# Design review: a minibinder against a MobA-like NTP transferase domain protein

The target was a MobA-like NTP transferase domain-containing protein from Acidobacteriota, and the sequence used may represent just one domain. The site consisted mainly of a proline-rich loop near its C-terminus, along with the preceding helix and an arginine-bearing loop from earlier in the chain.

Target sequence: MNRLTEELNSSEGSASRSLPADSRLLTPNSVTAIILAAGRSERMGAFKPLLSFGRKTVIETCIEHIRAGGIENVVVVLGPRAEDVKEQLKNSGVTFVINPDAASEMSASIACAVRHLSLETKAVVITPADHPAVPSEVIATIVNEWQRGARLIVPTWNERGGHPVLIDLSFRDELLSLDPRRGLKVLFDAHRDEVRRVPVDSNFIARDMDTWDDYRALHEEVFGVPPPKPMFRGQK

Starting binder, 83 residues: SLEREVREYKAEMERDIEMLYAKLAQLINKYIANGGTNRKDRDEVIEMILFSQEYIQGEQQNYQVLYEEWEEEMRRTGRSPRR

In the starting complex, binder helix 1 laid L20 and K23 against target V225, while its E12 and D16 formed salt bridges with target R216 and K229. On helix 2, E47, L50, F51 and E54 gathered around target R55, and residues from Y55 to L66 followed the target's loop from P226 to F232.

All structures and effects described here were predicted by a model, and none was tested experimentally. Each mutant was made from the parent sequence, meaning the best design up to that point, and was compared with it.

## The salt bridges to target R55, R216 and K229

E47W + E59K was predicted to destabilize the complex severely. In the parent sequence, E47 paired with target R55 and E59 with target K229. Tryptophan removed one negative charge and lysine reversed the other, possibly repelling K229, although the mutant had no reliable pose in which to check this.

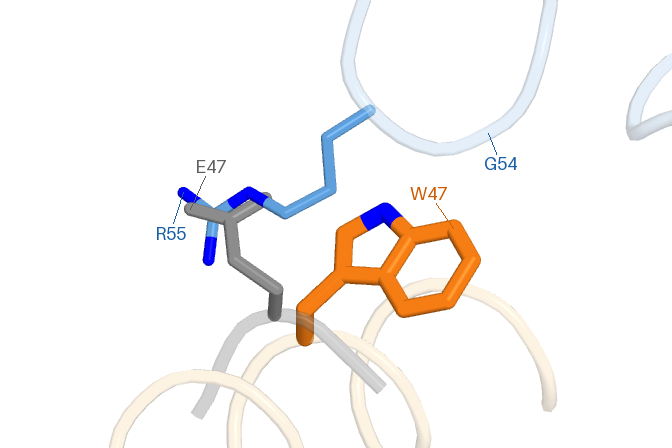
Binder edit E47W beside target G54 and R55, with the old side chain in gray, the new one in orange and target residues in blue. Each close-up shows one of several predicted models, with close polar atoms joined by dashes; the description keeps to bonds found in a majority of the models.

D16E + E54A was far less likely to bind, by the model. The first edit lengthened the acid that bridged target R216 and K229 and touched P226, and the second removed a salt bridge to target R55. The binder could not be placed with confidence, and either edit might have been responsible.

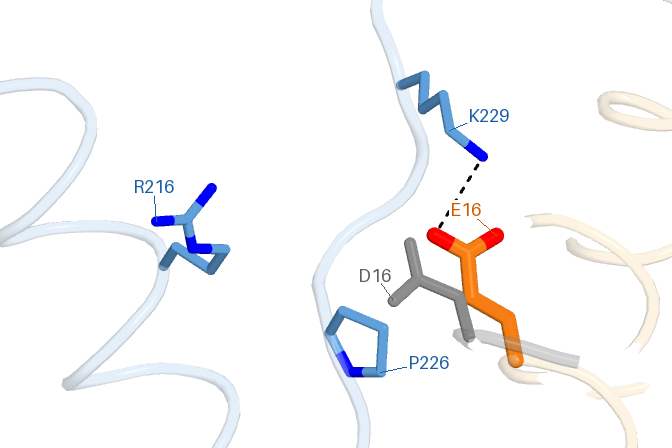
Binder edit D16E with target R216, P226 and K229.

E12A + F51H was expected to hurt badly. Alanine could not keep the salt bridges to target R216 and K229, and histidine put a smaller, more polar ring where F51 had rested against target G54, R55, H219, V225 and P228. Poorer nonpolar packing was a plausible cause, but the mutant's position remained uncertain.

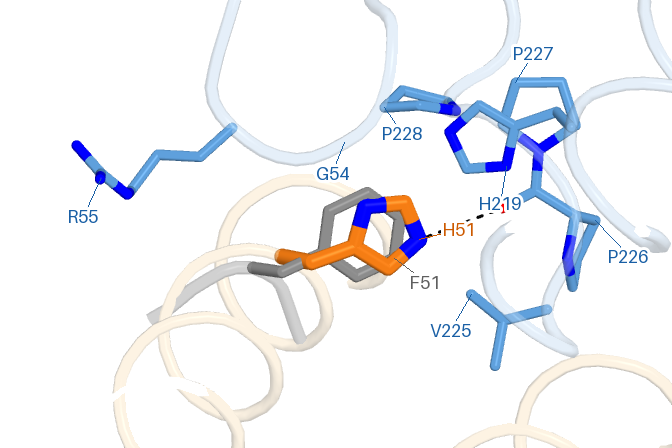
Binder edit F51H among target G54, R55, H219 and V225 to P228.

## Along the target loop from V225 to F232

L20Q + Q61H was predicted to stabilize the complex, and it became the parent sequence. Q20 still touched target V225, as leucine had. H61 kept the contact with target M231 and added a hydrogen bond to the backbone of F232. That bond may have secured the outer part of the loop, though its contribution could not be separated from that of L20Q.

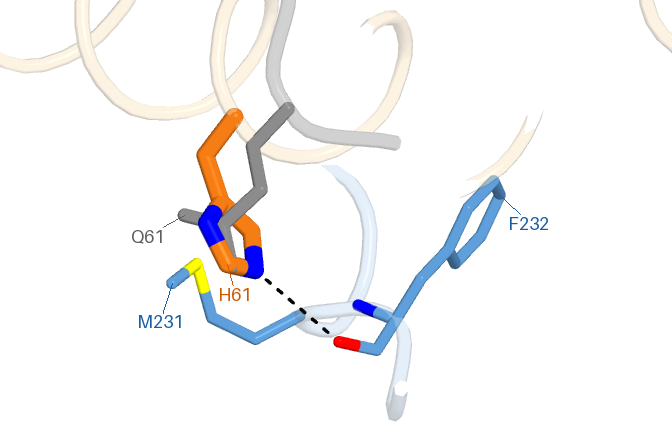
Binder edit Q61H beside target M231 and F232.

D16L, made alone, was expected to help and was carried forward. Leucine traded the salt bridges to target R216 and K229 for packing against V225 as well as P226. Binder E12 also lost both its salt bridges, and M19 left target P226. In return, binder K23 gained a hydrogen bond to the backbone of target E221, and binder M48 and F51 reached target F223. A nonpolar fit along this stretch appeared to be worth more than the charge pairs it displaced.

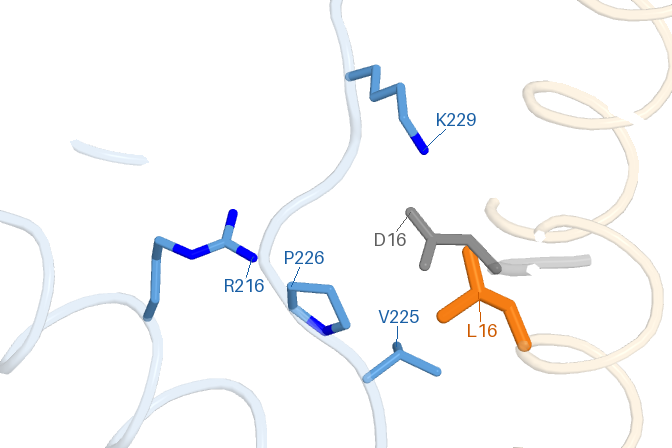
Binder edit D16L with target R216, V225, P226 and K229.

K23L + L50Y was much less likely to bind, by the model. Y50 still lay against target R55, but L23 could not hydrogen-bond to the backbone of target E221 and only grazed F223 and G224. Binder M19 also lost target V225, and M48 lost target F223. These losses suggested trouble at position 23, without clearing the tyrosine.

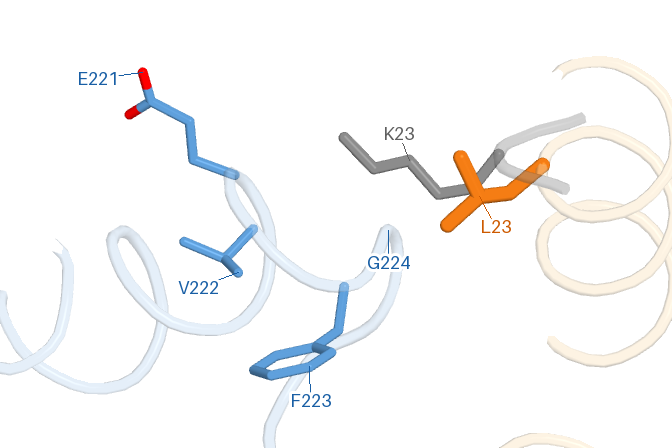
Binder edit K23L beside target E221, V222, F223 and G224.

Y55E + H61F was predicted to destabilize the complex greatly. Binder Y55 had contacted target V225 and P228 and hydrogen-bonded to the backbone of P226, while H61 had bonded to the backbone of target F232. No dependable pose emerged, perhaps because glutamate and phenylalanine could not reproduce those holds on the main chain.

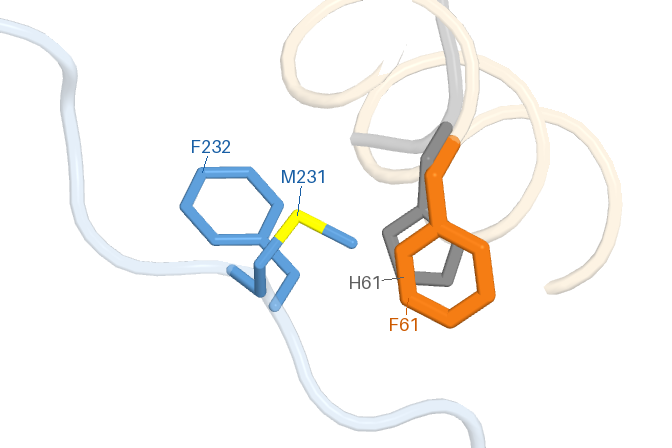
Binder edit H61F near target M231 and F232, with the mutant overlaid on the parent's pose.

## The surface around target F223

M48W + L66E was expected to hurt considerably. Binder M48 had leaned on target F223 and L66 on target F232. Tryptophan may have been too bulky for the first contact, or glutamate too polar for the second, but the model gave no trustworthy arrangement to distinguish these explanations.

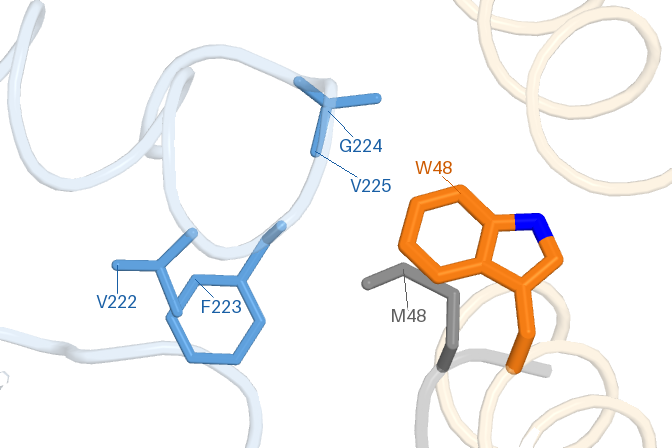
Binder edit M48W with target V222, F223, G224 and V225.

By the model, K23R + F51H was far less likely to bind. Arginine kept the positive charge but reshaped the group that bonded to the backbone of target E221. Histidine again replaced the binder's F51, whose partners now included target F223. Neither mutant containing F51H could be placed reliably, which cast suspicion on that edit without isolating it.

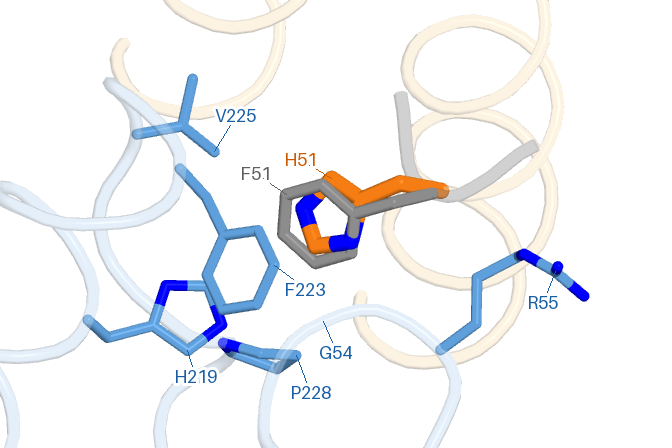
Binder edit F51H among target G54, R55, H219, F223, V225 and P228.

Q20L + M48Q was more likely to bind, by the model, and became the parent sequence. Position 20 returned to leucine, still against target V225. Q48 stayed in contact with target F223 and also hydrogen-bonded to its backbone, using an amide that methionine lacked. Elsewhere, binder M19 reached target G224 and binder K40 settled against target E137. The gain could have come from the new bond, the restored nonpolar side chain, or both.

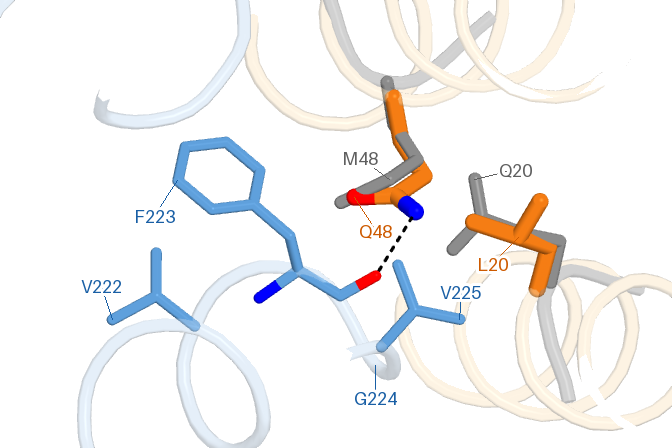
Binder edits Q20L + M48Q beside target V222, F223, G224 and V225.

## The aromatic contacts and their neighbors

F51N + Y55W was predicted to destabilize the complex sharply. Asparagine removed the binder ring that linked the target's R55 loop to H219, F223 and V225. Tryptophan kept binder position 55 aromatic, but was larger and lacked the hydroxyl that probably bonded to the backbone of target P226. The mutant found no convincing binding position.

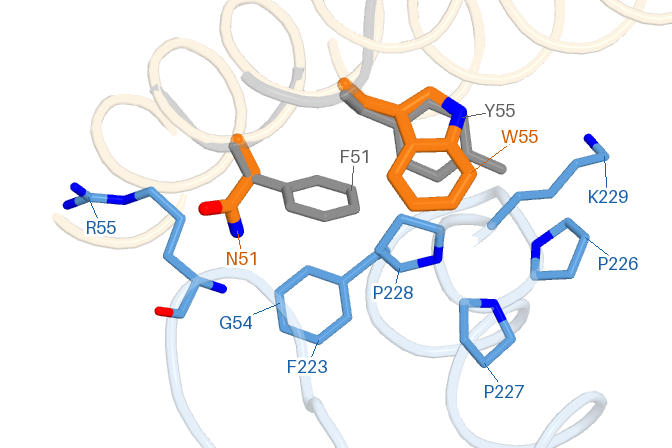
Binder edits F51N + Y55W overlaid on the parent's pose, with target G54, R55, F223 and P226 to K229.

K40Q + F51E was expected to hurt greatly. Binder K40 had made a hydrogen bond to target S136 and a salt bridge to E137, and glutamine removed its charge. The pose was unresolved, but glutamate at position 51 seemed a poor match for target F223 and V225, even with R55 nearby.

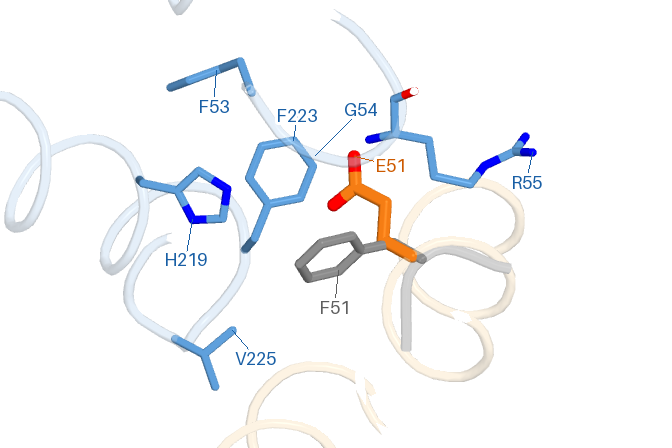
Binder edit F51E overlaid on the parent's pose, with target F53, G54, R55, H219, F223 and V225.

L16I + K23Y was less likely to bind, by the model. I16 retained target P226 but lost V225, possibly because isoleucine branches closer to the backbone. Y23 still covered target F223 and G224, while its backbone hydrogen bond moved from target E221 to V222. Binder Y55 gained target P227, but M19 lost target E220 and G224, and E59 lost its salt bridge to target K229.

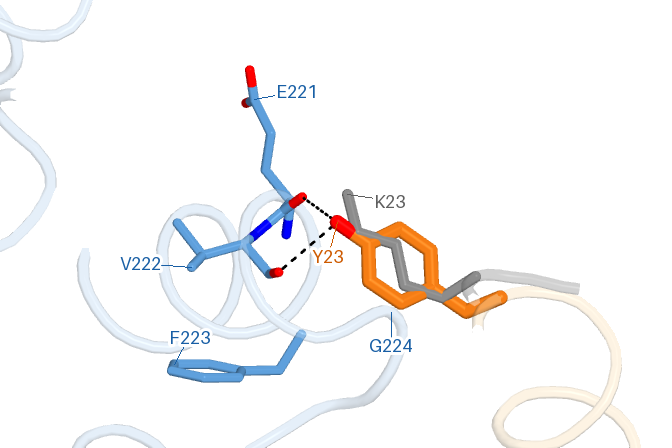
Binder edit K23Y with target E221, V222, F223 and G224.

K23W + Y55P was predicted to destabilize the complex severely. Tryptophan put a bulky ring in place of the lysine that reached the backbone of target E221. Proline removed the tyrosine lying along target V225, P226 and P228, and may also have distorted helix 2. The model could not settle on a placement.

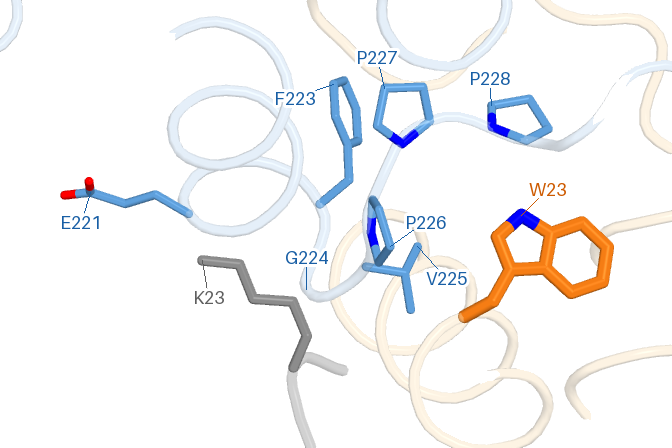
Binder edit K23W overlaid on the parent's pose, near target E221 and F223 to P228.

F51V + V65I was expected to hurt. V51 still touched target G54, R55 and F223 but fell short of H219 and V225, and binder E54 lost its salt bridge to target R55. I65 kept target F232 and exchanged G234 for R233. The setback was milder than in mutants with polar residues at position 51, suggesting that a small nonpolar side chain did part of phenylalanine's job.

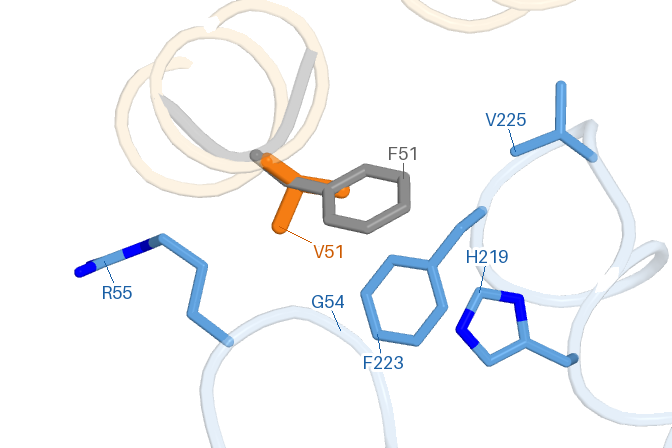
Binder edit F51V among target G54, R55, H219, F223 and V225.

L50E + F51R was much less likely to bind, by the model. Both original residues had rested on target R55, but the mutant adopted a different pose. E50 had no consistent partner, while R51 hydrogen-bonded to the backbones of target A38 and D101 and lay against P80 and P100 to A102. Arginine may have been unwelcome beside target R55, and its new contacts apparently did not compensate.

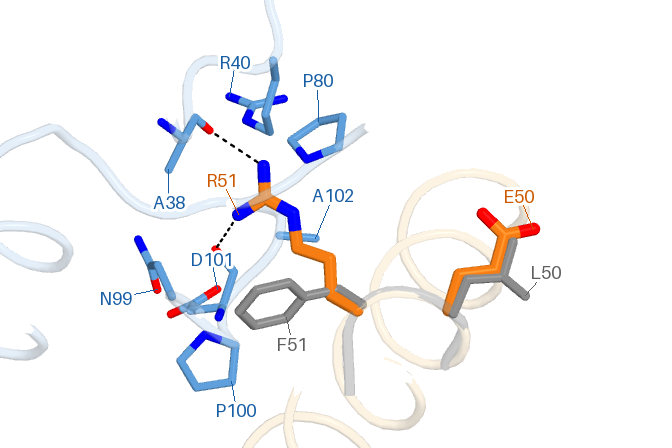
Binder edits L50E + F51R with target A38, R40, P80 and N99 to A102, the parent binder overlaid on the mutant's pose.

## The patch at target V225 and P226

L16M + L20E was predicted to destabilize the complex strongly. Both binder leucines had covered target V225, with L16 also touching P226. Methionine was nonpolar but more flexible, and glutamate brought a charge to a position that had accepted neutral glutamine. The charge was a reasonable suspect, though no clear pose supported that reading.

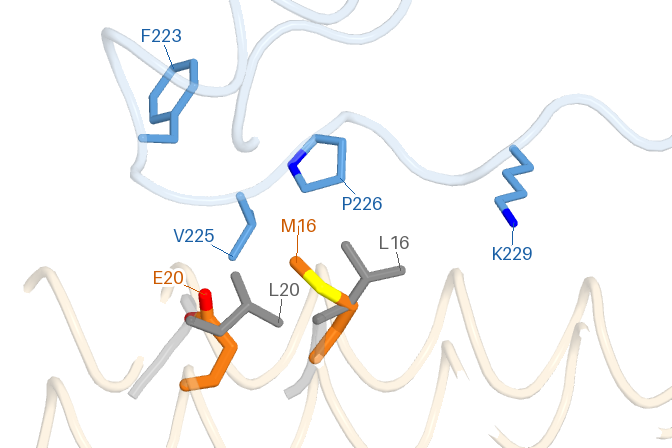
Binder edits L16M + L20E with target F223, V225, P226 and K229.

E12D + Y55M was expected to hurt badly. Binder E12 only brushed target K229 in the parent sequence, whereas Y55 contacted target V225 and P228 and bonded to the backbone of P226. Losing the tyrosine's ring and hydroxyl therefore seemed the likelier cause, although the mutant's placement was too uncertain to confirm it.

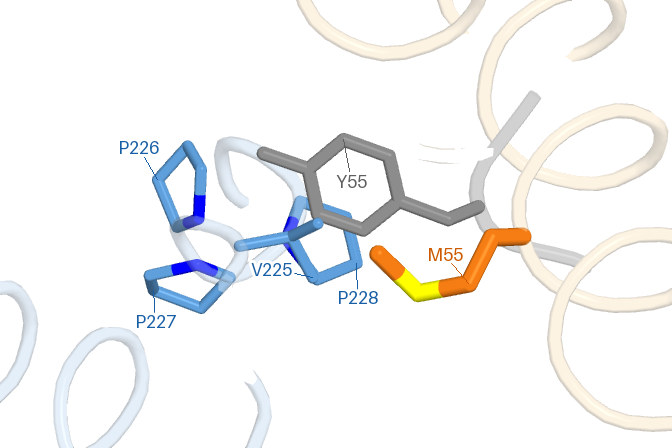
Binder edit Y55M beside target V225, P226, P227 and P228.

## The whole interface

The best design came from the Q20L + M48Q mutant and differed from the start by D16L + M48Q + Q61H. Its interface was predicted with confidence, and by the model it was far more likely to bind than the starting design.

Final binder: SLEREVREYKAEMERLIEMLYAKLAQLINKYIANGGTNRKDRDEVIEQILFSQEYIQGEQHNYQVLYEEWEEEMRRTGRSPRR

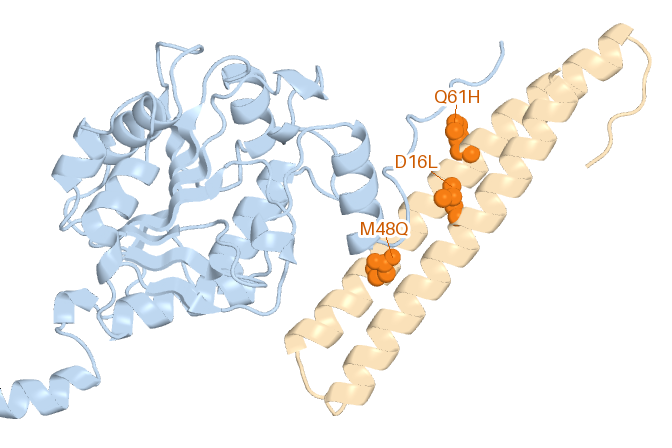
The whole final complex, with the target in pale blue, the binder in pale orange and the side chains of D16L + M48Q + Q61H as orange spheres.

The predictions favored a nonpolar center around target F223, V225 and P226, supplied by binder L16, M19, L20, F51 and Y55. Leucine over aspartate at position 16 had the cleanest support, since only that edit was made alone. Every mutant that replaced F51 or Y55 fared worse, though always alongside another edit. This pointed to a large nonpolar ring at 51 and a ring with a hydroxyl at 55.

Around that center, the predictions favored side chains able to hydrogen-bond to the target's backbone: binder K23 to target E221, Q48 to F223, H61 to F232, and N62 to P230 and F232. Binder Y9, V65 and L66 gave target F232 nonpolar cover. The best design also kept complementary charges, with binder E47 and E54 facing target R55, E59 facing K229, and K40 facing E137.

On the evidence of paired edits, the predictions argued against polar or small residues at binder position 51, acids at the nonpolar contacts 20, 50 and 66, tryptophan at 48, replacing the lysine at 23, and removing the acids at 47, 54 and 59. Overall, they favored a binder that covered the loop's nonpolar side chains while hydrogen-bonding to its backbone along its length.